# Mutating a nanobody against a haloacid dehalogenase

The target is a haloacid dehalogenase from Fructobacillus: MSGKEYLIFDLDGTLVDSMPFWENLATELLHRHGIDQLPADLHDRIQTMTLTDSAVFIQELFALPVTAESLAQEMRALMDQHYRNDIPLKVGVYAYLQNAYQSGRKIVLATASSSVLAKDCLRRLKLLPFFDFVFFCEDVGQDKTQPTIYQAAARYFGQQPNKISVYEDALYAASTAKRAGFHLIGVYDHQSKKEWTDLQNLADETIDFATVVKGENK

The starting nanobody, numbered sequentially rather than by an antibody scheme: EVQLLESGGGEVQPGGSLRLSCAASGFTLSDYYMSWYRQAPGKQREWVSEIRKDGETKYAESVKGRFTISRDNAKNTLYLQMSSLRAEDTAVYYCAKLTVKLFFLYVSHWGQGTLVTVKP

In silico complex, binder last:
């Protein structure tokens, strides 16, 4: 069992397998607008765009008879439905959280996801009982380029950062937590594969929850 | 590897001007969203300005009309032209390389910072 006595988990890409749904979002949107033949480079182009910018790009490229703002709202609504209904746990996560909880570790969530989406997702996946508290970037007023959300969790625990483990799959957020003095556990996620070597070099420990489940019974 | 090296900070009188530079290496600056952030003593680091891949710029309300972000793609360098400087602008200024994940912007790399001091 990795980690300190006080644990902070990220949601997307760490506990839940949301990344494939975000990756498929443009395809899903365009299908709903009757466009099934997509340029081979669409996904690669959109990966470098914000949701708002991608909506502008898509609207212009396909000459869609709606505003880019309307498309962006539609994209958000599609993801809302996926959080409420479809996005699964990453393999091995439930057992890991259960073991951490049963060992007496204190566990909180720190997420950039909106509070409505995250709560609906956590409720559906029966994760809420494991968490003492759920911190949202929207409530602390800063995204994970700033350590604010991790520091709020540290204040909640009444502990110094070096007594607390942060589980993150995204290099940028992991870098923030490490710089702020937290013990960092880098979480493997396929969508972040290109950054994995950098995350391994940065982190104090790494984990792939799926390998914990695949017959490594101890 | 990826490096961001800020320069151009210093002391200036109120109402004065400074031009900050950020020399980028290890990546092509124009392939990414780029930003300036600042951190005043005892405060959280805050966003100041952004330049997008297509050259579109955005500014925090506190600096709009006074600061101008720009880049020189041939020199792989980001700039922040600051004018009408105020005591509140005193901070360490950071260059930031942004990346996109899940359609949202994130800082992937920070520079070391350059200090701007506006004297009373």
């Amino acid at each position: 069992m990795s980690g300190k006595e006080y644990l902070i988990f990220d949601l997307d890409g760490t506990l839940v397998d949301s990344m494939p749904f975000w990756e498929n979002l443009a395809t899903e949107l365009l299908h709903r607008h009757g466009i099934d033949q997509l340029p081979a480079d669409l996904h690669d182009r959109i990966q470098t765009m914000t949701l708002t910018d991608s909506a502008v790009f898509i609207q212009e490229l396909f000459a869609l008879p709606v505003t880019a703002e309307s498309l962006a709202q539609e994209m958000r609504a599609l993801m809302d439905q996926h959080y409420r209904n479809d996005i699964p746990l990453k393999v091995g996560v439930y057992a890991y959280l259960q073991n951490a909880y049963q060992s007496g570790r204190k566990i909180v969530l720190a997420t950039a996801s909106s509070s409505v989406l995250a709560k609906d997702c956590l409720r559906r996946l029966k994760l809420l009982p494991f968490f003492d508290f759920v911190f949202f970037c929207e409530d602390v007023g800063q995204d994970k380029t700033q350590p604010t959300i991790y520091q709020a969790a540290a204040r909640y625990f009444g502990q110094q950062p070096n007594k607390i483990s942060v589980y993150e799959d995204a290099l940028y957020a992991a870098s923030t937590a490490k710089r702020a003095g937290f013990h960092l556990i880098g979480v493997y996620d396929h969508q972040s594969k290109k950054e994995w070597t950098d995350l391994q070099n940065l982190a104090d420990e790494t984990i792939d929850f799926a390998t914990v489940v695949k017959g490594e019974n101890k | 590897e990826v490096q961001l090296l800020e320069s151009g900070g210093g002391e200036v009188q109120p109402g004065g001007s400074l031009r900050l530079s950020c020399a980028a290496s290890g990546f092509t600056l124009s392939d990414y969203y780029m930003s300036w952030y600042r951190q005043a003593p005892g405060k959280q680091r805050e966003w100041v300005s952004e330049i997008r891949k297509d050259g579109e710029t955005k500014y925090a309300e506190s600096v709009k009309g006074r600061f101008t972000i720009s880049r020189d793609n041939a020199k792989n360098t980001l700039y922040l032209q600051m004018s009408s400087l105020r005591a509140e602008d005193t901070a360490v200024y950071y260059c930031a390389k942004l990346t996109v994940k899940l359609f949202f912007l994130y800082v992937s790399h920070w520079g070391q910072g350059t200090l701007v001091t506006v004297k009373p």

All structures and binding changes here are computed predictions, and none has been checked by experiment.

## The CDR3 loop

Benchmarked against the starting design, the L102M variant ranks higher for predicted binding and becomes the running best. The start has no reliable pose, so there are no old contacts to compare. The binder's new Met102, in CDR3, lies against target Asp12, Met19 and Trp22, a partly hydrophobic patch that may suit a flexible, unbranched side chain.

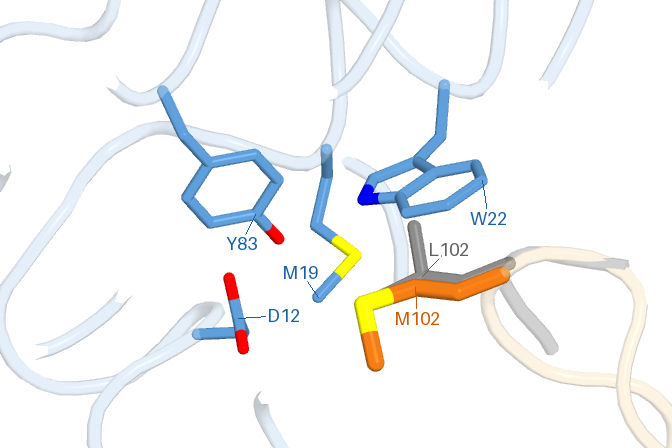
L102M beside target Asp12, Met19, Trp22 and Tyr83, with the old side chain gray, the new one orange and target residues blue. Each close-up shows one of several predicted models, with close polar atoms joined by dashes; the text follows the consensus of the predictions, so the two can differ.

Where T99I+Y106H is made in CDR3, predicted affinity climbs, and both mutations are kept. Binder residue 99 only grazes target Glu195 either way. His106 rests on target Tyr172 as Tyr106 did, and adds a hydrogen bond to it. That bond could explain the gain, but neither mutation is tested alone.

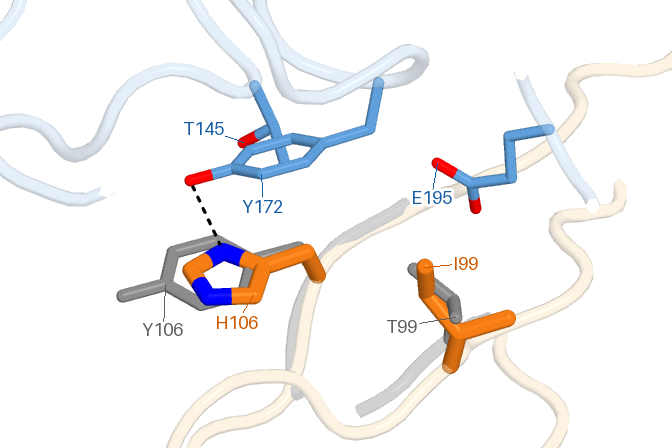
T99I+Y106H with target Thr145, Tyr172 and Glu195.

Once L105Y is made, the binder is expected to grip the target far more loosely than the running best does. Leu105, in CDR3, sits against target Thr50, whereas the tyrosine variant cannot be placed reliably. The larger ring may not fit, and leucine stays.

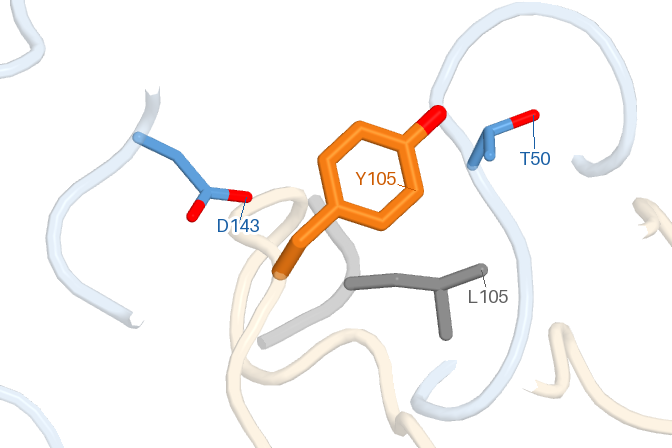
L105Y with target Thr50 and Asp143.

## CDR1 and CDR3 around target Thr50

Y33R is expected to weaken the complex greatly and is dropped. Tyr33, in CDR1, leans on target Thr50 and hydrogen-bonds to target Asp53. Arginine could in principle pair with that aspartate, yet no convincing pose emerges, so an opposite charge nearby does not appear to be enough.

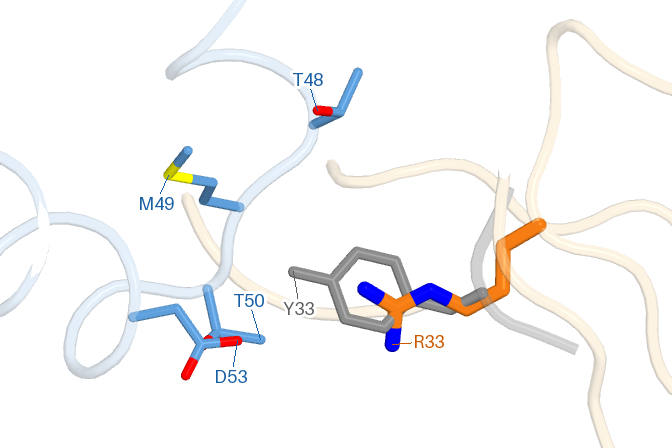
Y33R with target Thr48, Met49, Thr50 and Asp53.

The predicted effect of Y33F+L105I+V107L on binding is strongly negative, so the running best stands. Phenylalanine lacks the hydroxyl that Tyr33 offers target Asp53, while the CDR3 mutations reshape side chains that touched target Thr50 and Thr145. Each looks conservative, but together they leave the pose uncertain, and no single one can be blamed.

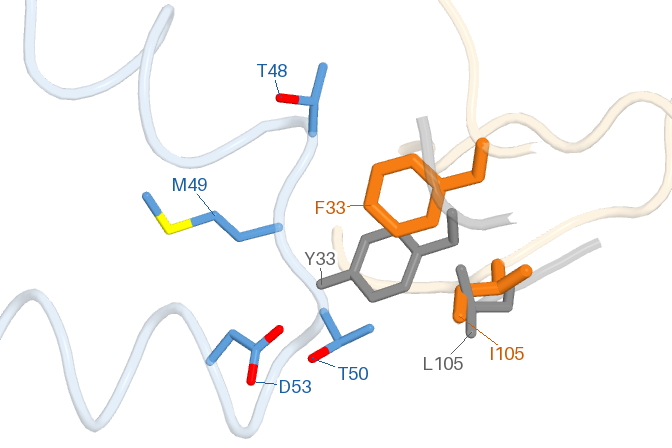
Y33F+L105I with target Thr48, Met49, Thr50 and Asp53.

For this binder, F103L+H106I severely hinders modelled binding and is discarded. Phe103, in CDR3, nestles among target Trp22, Leu25, Ile46, Thr50, Leu51, Ser54 and Met75, and its backbone hydrogen-bonds to that of Leu51. The variant has no dependable pose. Losing this ring, losing the bond from His106 to target Tyr172, or both could be responsible.

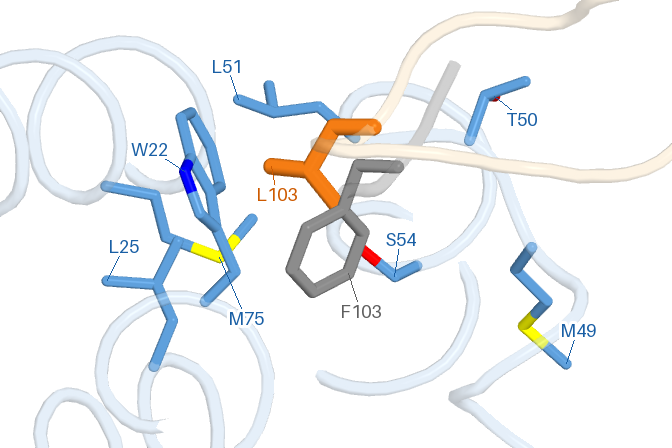
F103L with target Trp22, Leu25, Leu51 and Met75.

## The middle of CDR3

Compared with the running best, the M102L reversion ranks lower for predicted binding, so methionine stays. Leucine still touches target Met19 and Trp22 but loses target Asp12. Binder Phe104 picks up a contact with Trp22, apparently without compensating. Methionine's longer, more pliable chain may simply fit better.

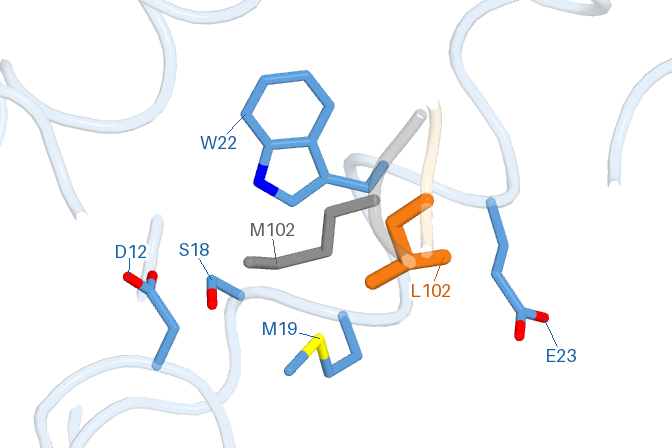
M102L with target Asp12, Met19 and Trp22.

With K101R, computed affinity rises, giving a new running best. Binder Lys101 lay against target Met19 and Ala170 and hydrogen-bonded to target Ser192. Arginine keeps the packing and trades that bond for a salt bridge with target Asp169 and a hydrogen bond to the backbone of target Asp12. Its broad guanidinium group probably lets it serve both partners at once. Binder framework residue Trp110 also comes to rest on target Thr145.

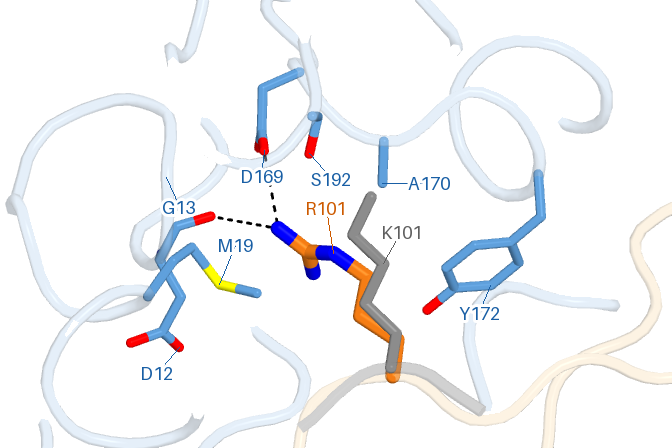
K101R with target Asp12, Met19, Asp169, Ala170 and Ser192.

With F103L made alone, the binder is predicted to hold the target more loosely than the running best does, and the mutation is dropped. The backbone bond to target Leu51 survives, but packing shrinks to target Trp22 and Leu51. Binder framework Arg45 also ends up near target Arg179, a potentially repulsive pairing. Either change might contribute.

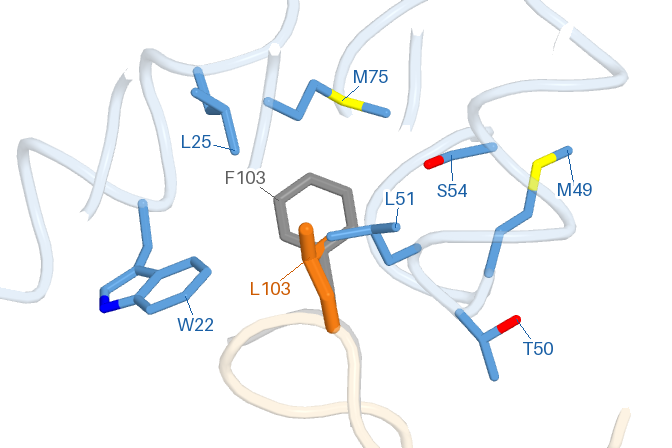
F103L among target Trp22, Leu25, Thr50, Leu51, Ser54 and Met75.

Y33M+R101F+L105R is expected to weaken the complex sharply and is not kept. It removes the binder groups that bond to target Asp53, Asp169 and Asp12, and puts a charge where Leu105 met target Thr50. Without a trustworthy pose, these possible costs cannot be separated.

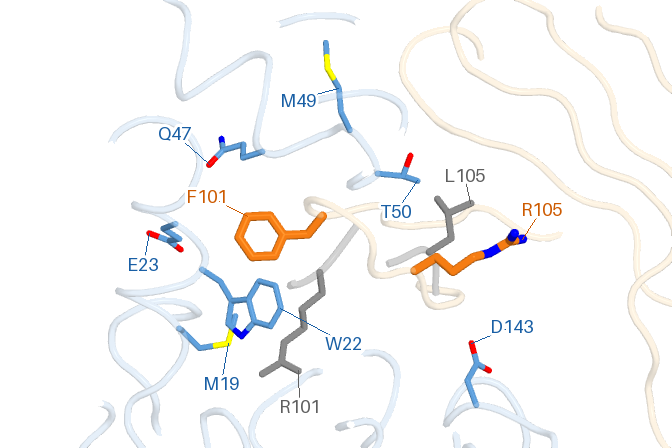
R101F+L105R laid onto the earlier design's pose, with target Met19, Trp22, Thr50 and Asp143.

## CDR2 alongside CDR3

The computed effect of R52K+D54S+F103G on binding is positive, and all three mutations carry forward. In CDR2, Lys52 preserves the salt bridge that arginine made with target Asp53 and also packs against it, while residue 54 has no lasting contact before or after. In CDR3, Gly103 gives up all the ring's packing but keeps the backbone bond to target Leu51. Binder Val100 now meets target Thr50 and binder His106 hydrogen-bonds to target Asp143, although binder Val107 and Trp110 leave target Thr145.

This is surprising, given how leucine fares at 103. Glycine may let the loop settle differently, or the CDR2 mutations may outweigh a loss.

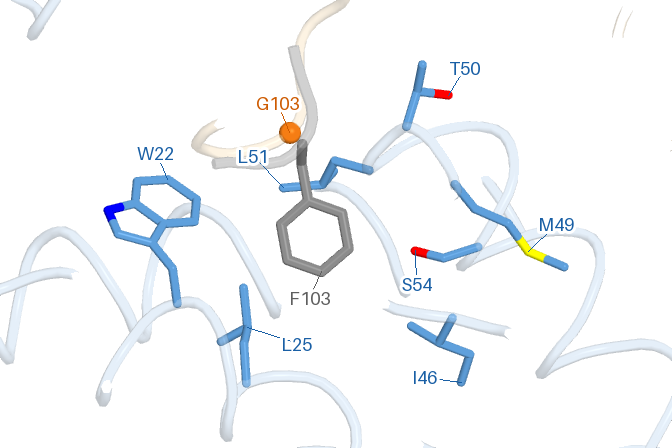
F103G with target Trp22, Leu25, Ile46 and Leu51.

For this binder, R101L hinders predicted binding, so arginine stays. Leucine touches only target Tyr172, giving up the salt bridge, the backbone hydrogen bond and the earlier packing. Binder His106 loses its bond to target Asp143, while binder Val107 regains target Thr145. A nonpolar side chain seems a poor match for this acidic site.

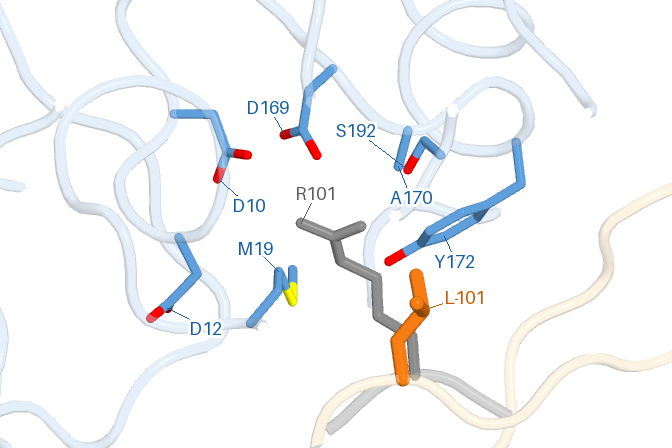
R101L with target Asp12, Met19, Asp169 and Tyr172.

Set against the running best, the K53W variant ranks higher for modelled binding and takes its place. Lys53, in CDR2, touched target Thr48 and hydrogen-bonded both to it and to the backbone of target Arg45. Tryptophan instead lies on target Met49. Aromatic rings pair well with methionine, which may be worth more than hydrogen bonds that compete with water. Elsewhere, binder Val107 gains contact with target Thr145, and binder Ile99 loses one with target Tyr172.

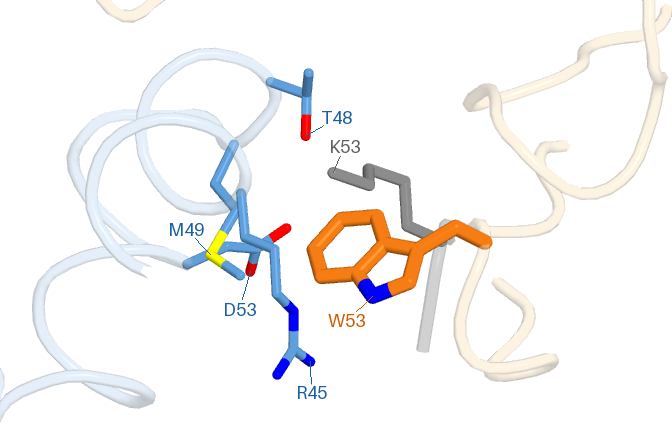
K53W with target Arg45, Thr48, Met49 and Asp53.

## CDR3 facing target Asp169, Tyr172 and Trp22

Where R101K is made, predicted affinity slips, and the running best is unchanged. Lysine retains the salt bridge with target Asp169 but loses the backbone bond to target Asp12 and the packing on target Met19 and Ala170. Binder Arg45 again approaches target Arg179. Positive charge thus appears to be only part of what arginine supplies.

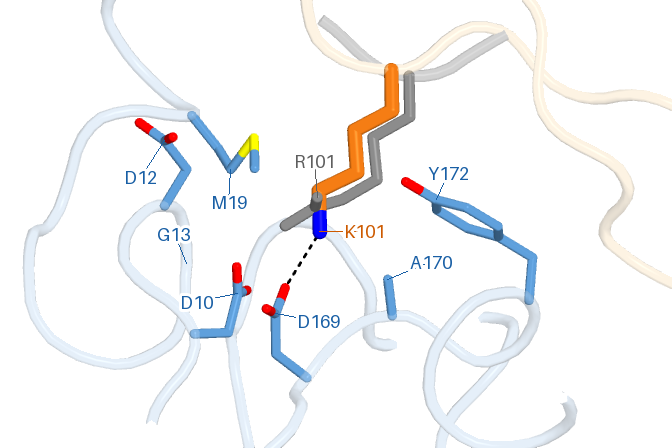
R101K with target Asp12, Met19, Asp169 and Ala170.

Once R101I+V107N is made, the binder's modelled grip is looser than that of the running best, so neither mutation is kept. Like leucine, Ile101 exchanges arginine's contacts for packing on target Tyr172. Asn107 only brushes target Thr145, where valine sat firmly. The loss agrees with the other replacements of Arg101, though both mutations may contribute.

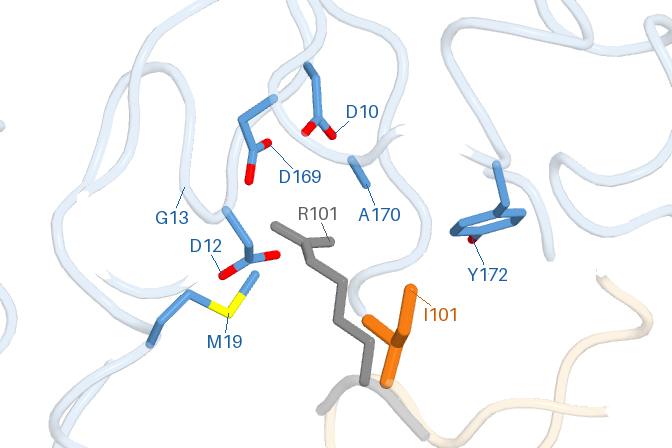
R101I with target Asp12, Met19, Asp169 and Tyr172.

M102L+H106Y is expected to weaken the complex substantially and is set aside. This time Leu102 touches the same target residues as methionine. Tyr106 lies against target Asp143 and Tyr172 but lacks histidine's hydrogen bond to the latter. Packing also lapses between binder Tyr33 and target Thr50, and between binder Lys52 and target Asp53. These modest changes do not fully explain so large a drop.

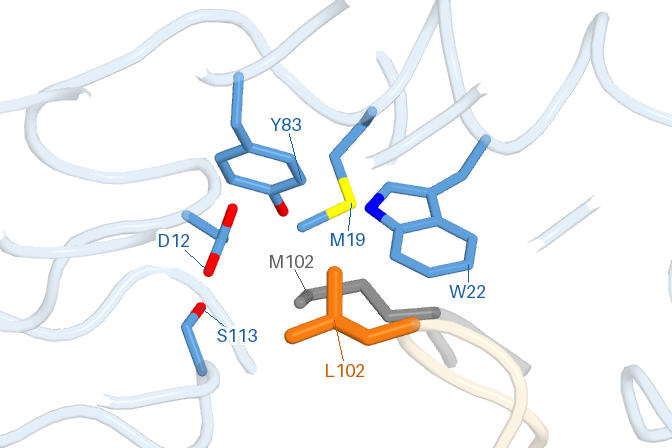
M102L with target Asp12, Met19, Trp22, Tyr83 and Ser113.

The predicted effect of G103F+H106Y on binding is negative, and the pair is not adopted. Phe103 recovers its broad hydrophobic contacts, but binder Val100 leaves target Thr50. Tyr106 again touches target Asp143 and Tyr172 without the hydrogen bond. Refilling the pocket is not enough in this combination, though either mutation could cause the loss.

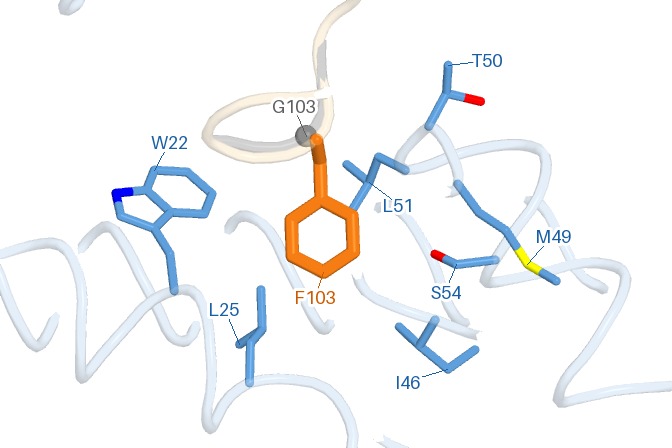
G103F with target Trp22, Leu25, Ile46 and Leu51.

## The whole interface

The best design overall carries R52K+K53W+D54S+T99I+K101R+L102M+F103G+Y106H. It ranks far above the start for predicted binding, and its interface is modelled with confidence.

Its sequence is: EVQLLESGGGEVQPGGSLRLSCAASGFTLSDYYMSWYRQAPGKQREWVSEIKWSGETKYAESVKGRFTISRDNAKNTLYLQMSSLRAEDTAVYYCAKLIVRMGFLHVSHWGQGTLVTVKP

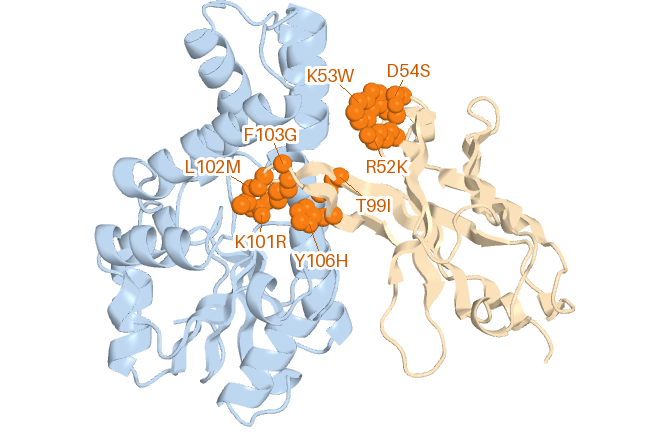
The final complex, with the target pale blue, the binder pale orange and side chains that differ from the start as orange spheres.

The predictions favor a binder whose CDR3 combines polar bonds with flexible packing. Single mutations give the clearest support to arginine at 101, linking target Asp169 and the Asp12 backbone, and methionine at 102, against target Asp12, Met19 and Trp22. In CDR2, they support tryptophan at 53, on target Met49.

Around target Thr50 and Asp53, the favored binder keeps Tyr33, Leu105 and a positive side chain at 52. Histidine at 106, bonding to target Tyr172, and glycine at 103 are favored only as parts of combinations. The backbone bond from 103 to target Leu51 persists with phenylalanine, leucine or glycine, so it does not seem to need a large side chain. Further contacts, not tested individually, join binder Val100 to target Thr48 through Thr50, binder Val107 and Trp110 to target Thr145, and binder Gln44 to target Gln142.

On the binder, the predictions argue against lysine or nonpolar residues at 101, leucine at 102 or 103, arginine at 33 and tyrosine at 105. They also advise caution in replacing Tyr33 or His106, since every variant that does so is predicted to bind less well.